# Editing an antibody Fv against a winged helix protein

The target was a LACTB2 winged helix domain-containing protein from Nanoarchaeota, possibly just one domain of it. The site was largely helical and rich in lysine and arginine. All structures and binding outcomes here were computed, not measured.

Target sequence: MVARPSPVKDALKNKLAKGVAENELNNVIESVAKEVGKQPRVIKALFSRYLKAGLIKKEGNRYIWSQ

Starting Fv: VH: QVQLVQSGGGLVQPGGSLRVSCAASGFTFSSYYMDWVRQAPGKGFEWVGRSRSKANNYTTEYAASVRGRFTISRHTSEDLLYLELNTVKTEDTAVYFCARLNLSDDSDPDHGEGLDIWGQGTMVTVSS VL: DIQMTQSPSSVSASVGDRVIITCRASQGILFGPAWYQQKPGRAPRLLIYDTDILQSGVPSRFSGRGSGTEFTLTINSLQPEDFATYYCQQDFLLPSTFGGGTKVEIK

Structure prediction before any mutation:
Amino acid sequence: MVARPSPVKDALKNKLAKGVAENELNNVIESVAKEVGKQPRVIKALFSRYLKAGLIKKEGNRYIWSQ
Amino acid sequence: QVQLVQSGGGLVQPGGSLRVSCAASGFTFSSYYMDWVRQAPGKGFEWVGRSRSKANNYTTEYAASVRGRFTISRHTSEDLLYLELNTVKTEDTAVYFCARLNLSDDSDPDHGEGLDIWGQGTMVTVSS
Amino acid sequence: DIQMTQSPSSVSASVGDRVIITCRASQGILFGPAWYQQKPGRAPRLLIYDTDILQSGVPSRFSGRGSGTEFTLTINSLQPEDFATYYCQQDFLLPSTFGGGTKVEIK
Repeated sequence: MVARPSPVKDALKNKLAKGVAENELNNVIESVAKEVGKQPRVIKALFSRYLKAGLIKKEGNRYIWSQ
Repeated sequence: QVQLVQSGGGLVQPGGSLRVSCAASGFTFSSYYMDWVRQAPGKGFEWVGRSRSKANNYTTEYAASVRGRFTISRHTSEDLLYLELNTVKTEDTAVYFCARLNLSDDSDPDHGEGLDIWGQGTMVTVSS
Repeated sequence: DIQMTQSPSSVSASVGDRVIITCRASQGILFGPAWYQQKPGRAPRLLIYDTDILQSGVPSRFSGRGSGTEFTLTINSLQPEDFATYYCQQDFLLPSTFGGGTKVEIK
């Protein structure tokens, strides 16, 4: 297994620690994109990976980092 | 060459059980999420379930219509994906496809996903 | 669950025509849909993913666009091999869901 450093993962974990309402997701993605110097599409793709992996969970209309 | 080759299927009575298999080759099987998708005769598609990658402990998700009755698993040393259909109903009659999600754990993604490689499909008929 | 409503259900067209297929999500999706082509008796073929990214090996006459809840697949100059059924799919939230399909038929 290859360890991968992920400043996007760390930034998303921080932003989603207390949960984020669904209508604020685009703002969070844009904020992370600026913080890490990447395109918003890349942030969306990693958000999708973490959501599909169960690291991000939807609780009601909020998204929260699980664990 | 990247491919998914399916086997199994056939006729099964309501309440019975059947296993469909999907053999992967030409890519690192353990690094990819794998889906089962079905298509009833003359109809569109229904997502059946997903097996996550090795990095996510091969955990699984299921559509509500099959949860508790179907099981997705992998034979990891043989690069096989299985779908076990248990307690089948006539509404489970469909062509079952395995498909690969184009999201590999070996690299960071830079866009969203689609099912980029599909098996040829396996017909399952549930009939009295 | 997110419903994907596809329109039209069928279209009659001639070689060379421009064909536009629409897919509407019942709620906003953060990731755009994928689009598939299926011919009778065959497995689907991925055409477009993430709204507008062309899958490798797919002709450039296929294109996608949209955002939020409204998405389109365009076939810019219909070829004989394009007569098929087309499906959209969302995979933003589970369960993943497909549109009902659009059959493109020869006029």

Numbering is sequential along each chain. Binder residues are labelled VH or VL; unlabelled residues belong to the target. Each mutant was made from the baseline, the best design so far, and compared with it.

## VH Y33H

VH Tyr33, in CDR-H1, packed against Lys52. Histidine was predicted to make the Fv bind far worse. No reliable pose emerged; the smaller, more polar ring may have supported the lysine's hydrocarbon stem poorly.

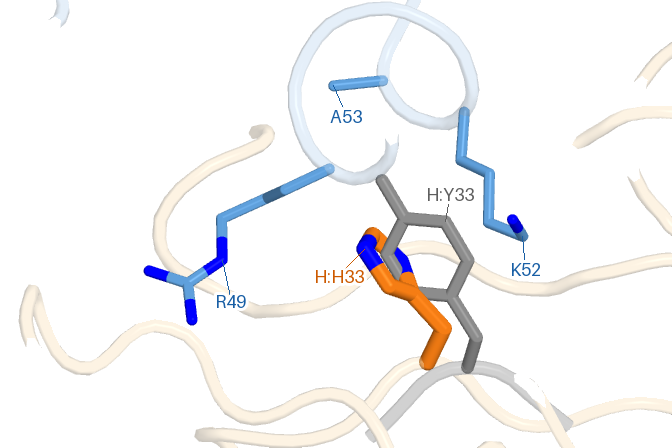
VH Y33H beside Arg49, Lys52 and Ala53, with the old side chain gray, the new one orange and target residues blue. In every panel, a dashed line is a polar contact in that particular model; some don't hold up in repeat predictions, and the text doesn't count them.

## VH R52Y + VL L30V

VH Arg52 hydrogen-bonded to the backbone of Lys52, and VL Leu30 lay against Phe47. The pair greatly weakened predicted binding. The mutant could not be placed confidently, and either edit could have been responsible.

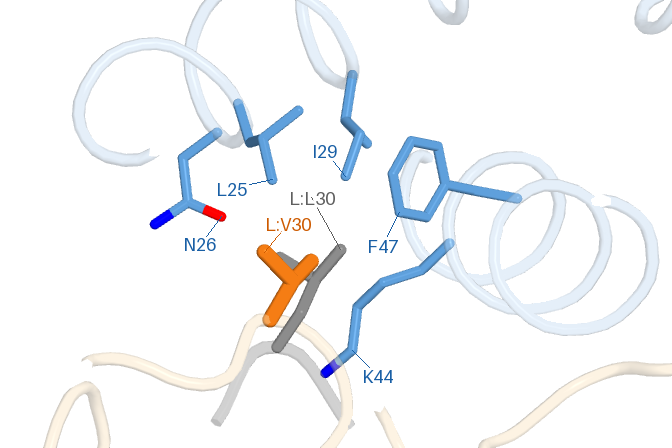
VL L30V with Leu25, Asn26, Ile29, Lys44 and Phe47.

## VH D108S + G112F

In CDR-H3, VH Asp108 formed a salt bridge with Arg4, while VH Gly112 grazed Ala45. Relative to the baseline, the edits made the modelled interaction stronger, and both were kept. The serine made a backbone hydrogen bond with Arg49, and the phenylalanine covered Lys44 and Ala45. Either might have outweighed the lost salt bridge.

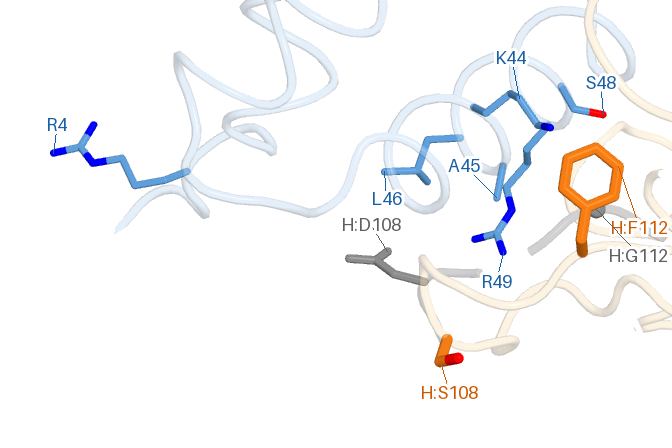
VH D108S + G112F with Arg4, Lys44, Ala45 and Arg49.

## VH L101K + S108F

VH Leu101 packed on Lys52, and VH Ser108 bonded with Arg49. Computationally, this mutant bound far less favorably than the baseline. It had no dependable pose. Repulsion between the two lysines was plausible, as was crowding by phenylalanine.

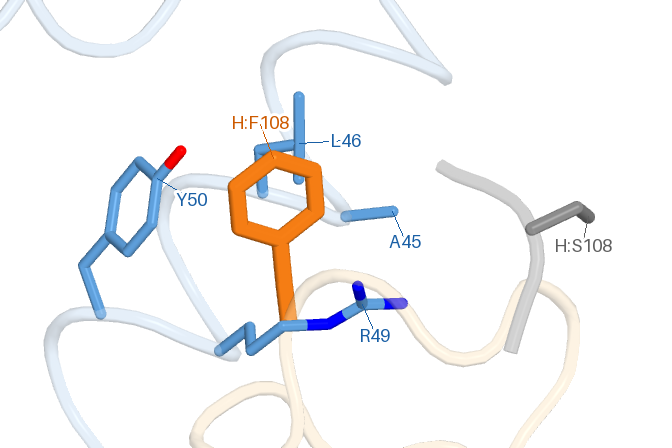
VH S108F laid onto the earlier pose, with Ala45, Leu46, Arg49 and Tyr50.

## VH F112G

This edit removed the ring resting on Lys44 and Ala45. Afterwards, the Fv was expected to bind much as before, and the baseline kept VH Phe112. Glycine made no lasting contact, VH Ser108 lost its Arg49 bond, and VH Arg50 neared the like-charged Lys52. With the ring dispensable, the earlier gain probably came mainly from VH D108S.

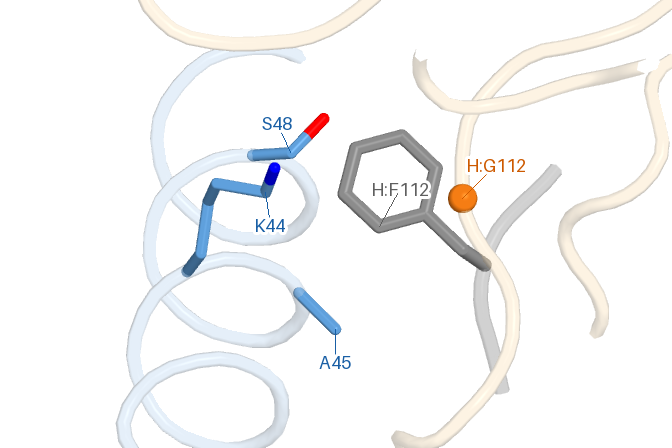
VH F112G with Lys44, Ala45 and Ser48.

## VL F31L

VL Phe31, in CDR-L1, touched Lys44, Phe47 and Ser48. Leucine appeared to boost predicted binding greatly, and it joined the baseline. It touched only Ser48, but VL Leu30 now reached Lys44 and VL Phe92 reached Phe47. Lys44 lost its contacts with VH Phe112 and VL Asp50. The smaller side chain probably let its neighbors settle against the helix.

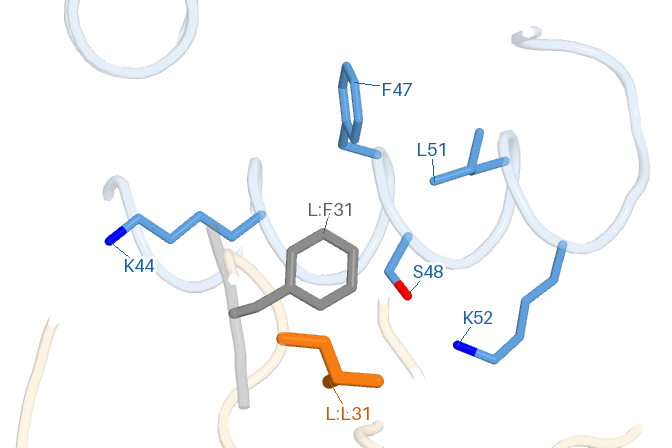
VL F31L with Lys44, Phe47 and Ser48.

## VH P109S

VH Pro109 rested on Leu46. Serine made no appreciable difference to predicted binding and was not adopted. It had no stable contact, and the Arg49 bonds of VH Ser107 and VH Ser108 vanished, while VL Asp91 gained packing on Lys52. This stretch of CDR-H3 apparently contributed little.

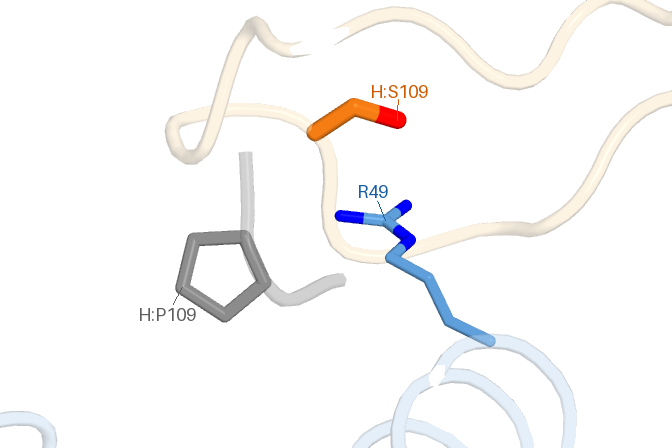
VH P109S near Arg49, with the old binder laid onto the new pose.

## VH L103I

VH Leu103 lay along Arg49. The edit weakened modelled binding. Isoleucine packed on Lys52 instead, and VL Leu31 picked up Lys44. Branching nearer the backbone may have steered the side chain away from the arginine.

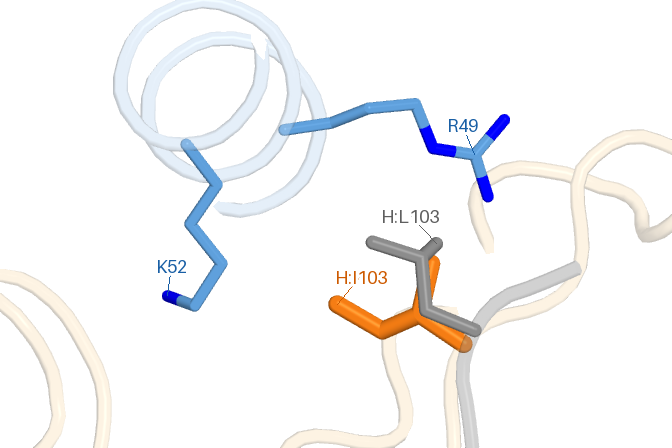
VH L103I with Arg49 and Lys52.

## VH S108T

VH Ser108 made a backbone hydrogen bond with Arg49. Threonine left the computed interaction neither stronger nor weaker, so serine stayed. The bond persisted, suggesting that either small hydroxyl side chain fitted.

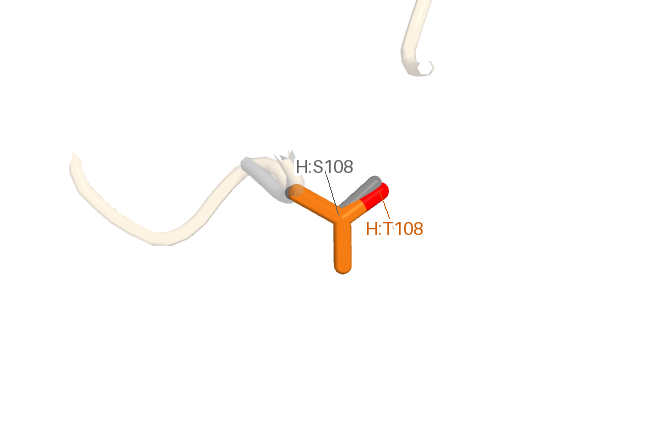
Close-up of VH S108T, with no target residue near enough to draw.

## VH L101W + P109R

VH Leu101 touched Lys52, and VH Pro109 touched Leu46. In the model, this mutant compared very unfavorably with the baseline. Neither new residue held a contact, both serine bonds to Arg49 disappeared, and VH Phe112 lost a contact with Arg41. Tryptophan's bulk or arginine's charge near a basic surface could have displaced the loop.

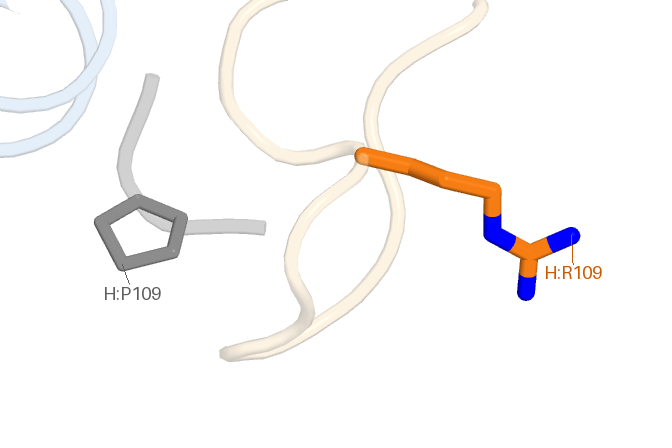
VH P109R, with the old binder laid onto the new pose and no target residue in range.

## VL L93F

VL Leu93, in CDR-L3, packed on Lys58 in a target strand. After the edit, the Fv was predicted to bind far more loosely. Phenylalanine still touched Lys58, but VL Asp91 exchanged its Lys52 salt bridge for packing. The larger ring may have nudged the loop out of position.

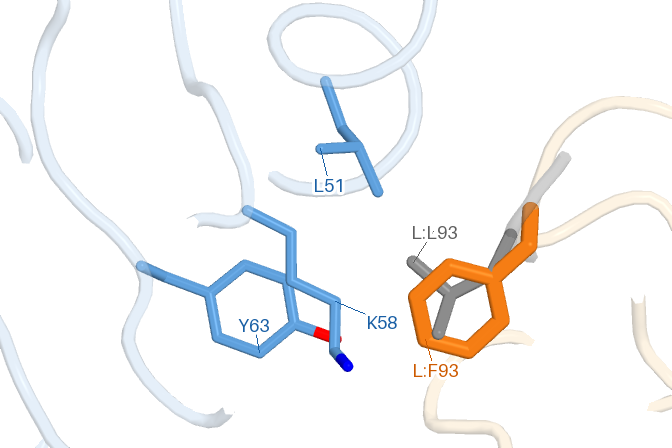
VL L93F with Leu51, Lys58 and Tyr63.

## VL D52I

VL Asp52, in CDR-L2, formed a salt bridge with Arg41. Isoleucine appeared to compromise modelled binding. It made no persistent contact, and VL Asp50 and VL Ile53 also released Arg41, though VL Leu31 gained Lys44. The carboxylate probably held the arginine where its neighbors could engage it.

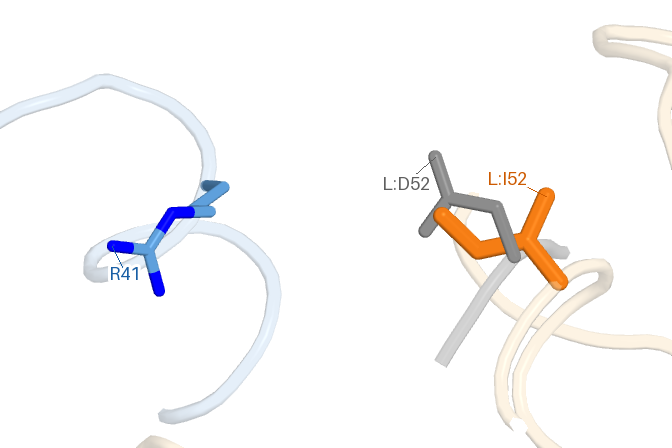
VL D52I with Arg41.

## VH Y33N + P109F

VH Tyr33 lay against Lys52, and VH Pro109 against Leu46. The edits were predicted to make the Fv bind far worse. Phenylalanine covered Ala45, Leu46 and Arg49, and CDR-L3 gained packing, but asparagine held no contact, and VH Leu101, VH Leu103 and VH Ser107 lost theirs. Given the histidine result, losing the tyrosine was a likely cause, though not an isolated one.

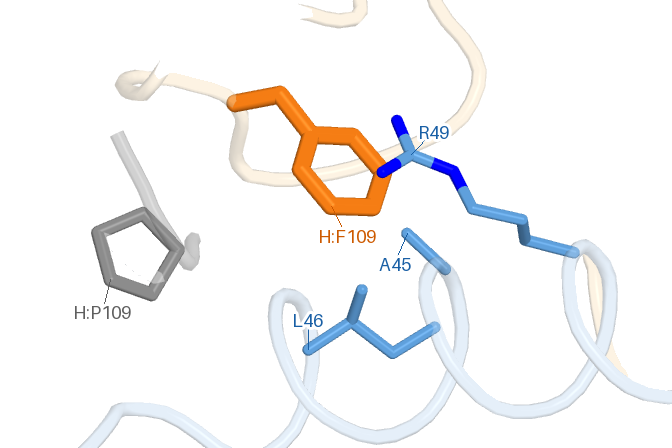
VH P109F with Ala45, Leu46 and Arg49, the old binder laid onto the new pose.

## VL D91E

VL Asp91 met Lys52 through a salt bridge and a backbone hydrogen bond. Glutamate sharply weakened predicted binding. Only the hydrogen bond survived. The charge was unchanged, so the extra methylene probably fitted poorly beside the lysine.

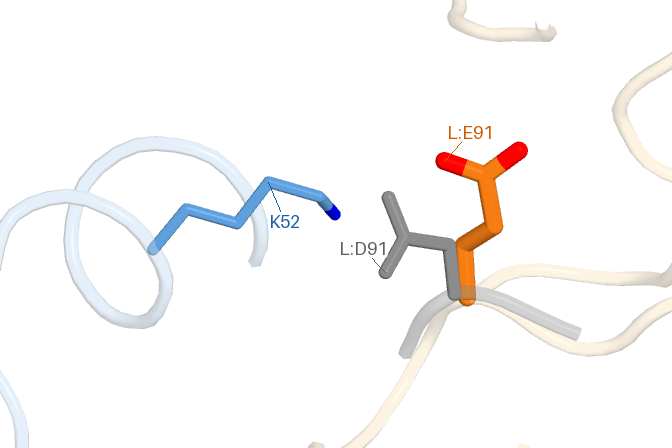
VL D91E with Lys52.

## VH R52L + H111L

VH Arg52 bonded to the Lys52 backbone, while VH His111 brushed Ala45 and Arg49. Relative to the baseline, the pair made the computed interaction weaker. VH Leu52 made no lasting contact, and VH Leu111 only skimmed Arg41 and Ala45. The pose shifted, adding hydrogen bonds with Ser48, Arg49 and Lys58 but undoing the packing of VH Tyr33, VH Leu101 and VH Leu103. Losing the arginine may have loosened an anchor.

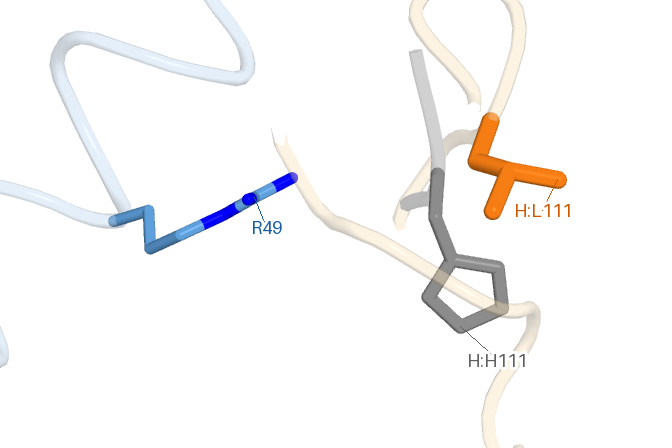
VH H111L with Arg49.

## VH R52W + VL L31S

VH Arg52 held the Lys52 backbone, and VL Leu31 packed on Ser48. Computationally, the mutant bound much less favorably than the baseline. No credible pose was found. Every mutant lacking VH Arg52 had now fared worse, but each carried a second edit.

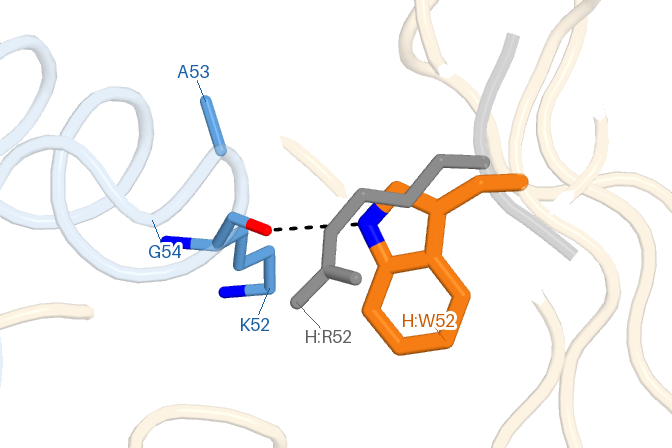
VH R52W with Lys52, Ala53 and Gly54.

## VL D50Y + L93I

VL Asp50 made a salt bridge and a backbone hydrogen bond with Arg41; VL Leu93 touched Lys58. After these edits, the Fv was expected to bind more loosely. The hydrogen bond and Lys58 packing remained, but the salt bridge went, as did VH contacts with Arg41 and Arg49. New packing on Lys44 and Lys52 evidently did not compensate. The missing charge was a plausible cause, though isoleucine could have contributed.

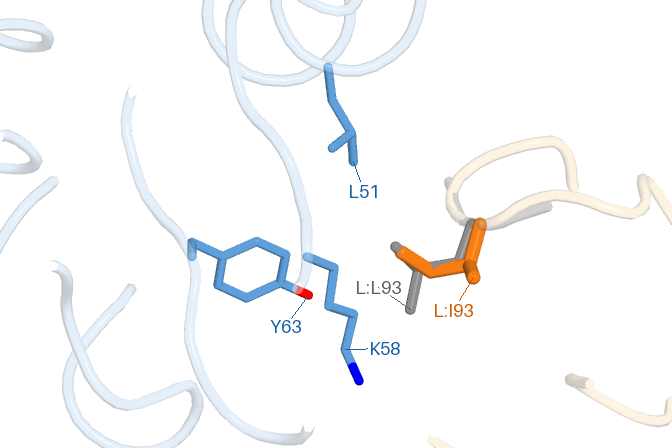
VL L93I with Leu51, Lys58 and Tyr63.

## VL I29F

VL Ile29, in CDR-L1, had no stable contact with the target. Phenylalanine appeared to boost predicted binding and was kept. It made no stable contact either, but VL Phe92 gained packing on Ser48. The effect was presumably indirect, perhaps through loop shape; the contacts did not settle it.

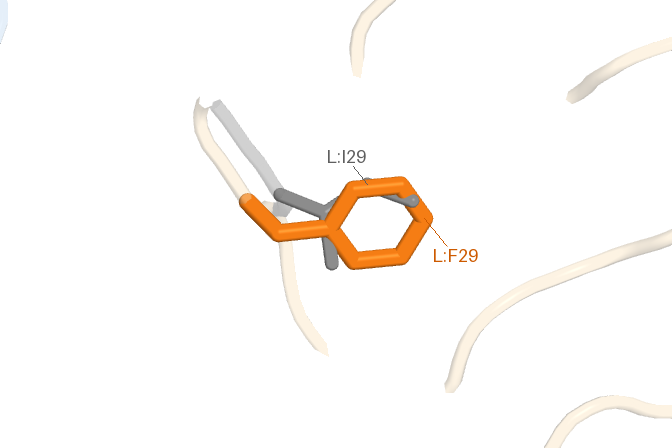
Close-up of VL I29F, with no target residue near enough to draw.

## The resulting design

The best design carried VH D108S + G112F and VL I29F + F31L. It was predicted to bind far better than the starting Fv, with a confidently modelled interface.

Final Fv: VH: QVQLVQSGGGLVQPGGSLRVSCAASGFTFSSYYMDWVRQAPGKGFEWVGRSRSKANNYTTEYAASVRGRFTISRHTSEDLLYLELNTVKTEDTAVYFCARLNLSDDSSPDHFEGLDIWGQGTMVTVSS VL: DIQMTQSPSSVSASVGDRVIITCRASQGFLLGPAWYQQKPGRAPRLLIYDTDILQSGVPSRFSGRGSGTEFTLTINSLQPEDFATYYCQQDFLLPSTFGGGTKVEIK

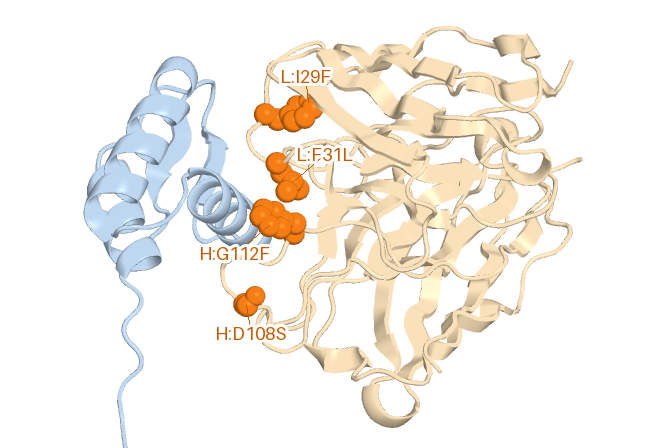
The whole complex, with the target pale blue, the binder pale orange and the changed side chains as orange spheres.

## What the target wants

The predictions favored enclosing Lys52, with VH Tyr33 and VH Leu101 against its stem, VH Arg52 at its backbone, and VH Glu113 supplying a countercharge. VL position 91 preferred aspartate to glutamate, although its salt bridge was absent from the final model. Arg41 favored acidic partners at VL Asp52 and probably VL Asp50.

Elsewhere, the predictions favored well-fitted hydrophobic side chains: VL Leu30, VL Leu31 and VL Phe92 across Lys44, Phe47, Ser48 and Leu51; VL Leu93 on Lys58 and Tyr63; and VH Leu103 on Arg49. VL Phe29 helped without touching the target. VH position 108 suited serine or threonine, while VH positions 109 and 112 tolerated serine and glycine, respectively.

The models argued against phenylalanine at VL positions 31 and 93, isoleucine at VH position 103, replacing VH Tyr33 with smaller polar residues, and removing the acids around Arg41. Added positive charge also looked risky on this basic surface, though it was tested only in paired edits.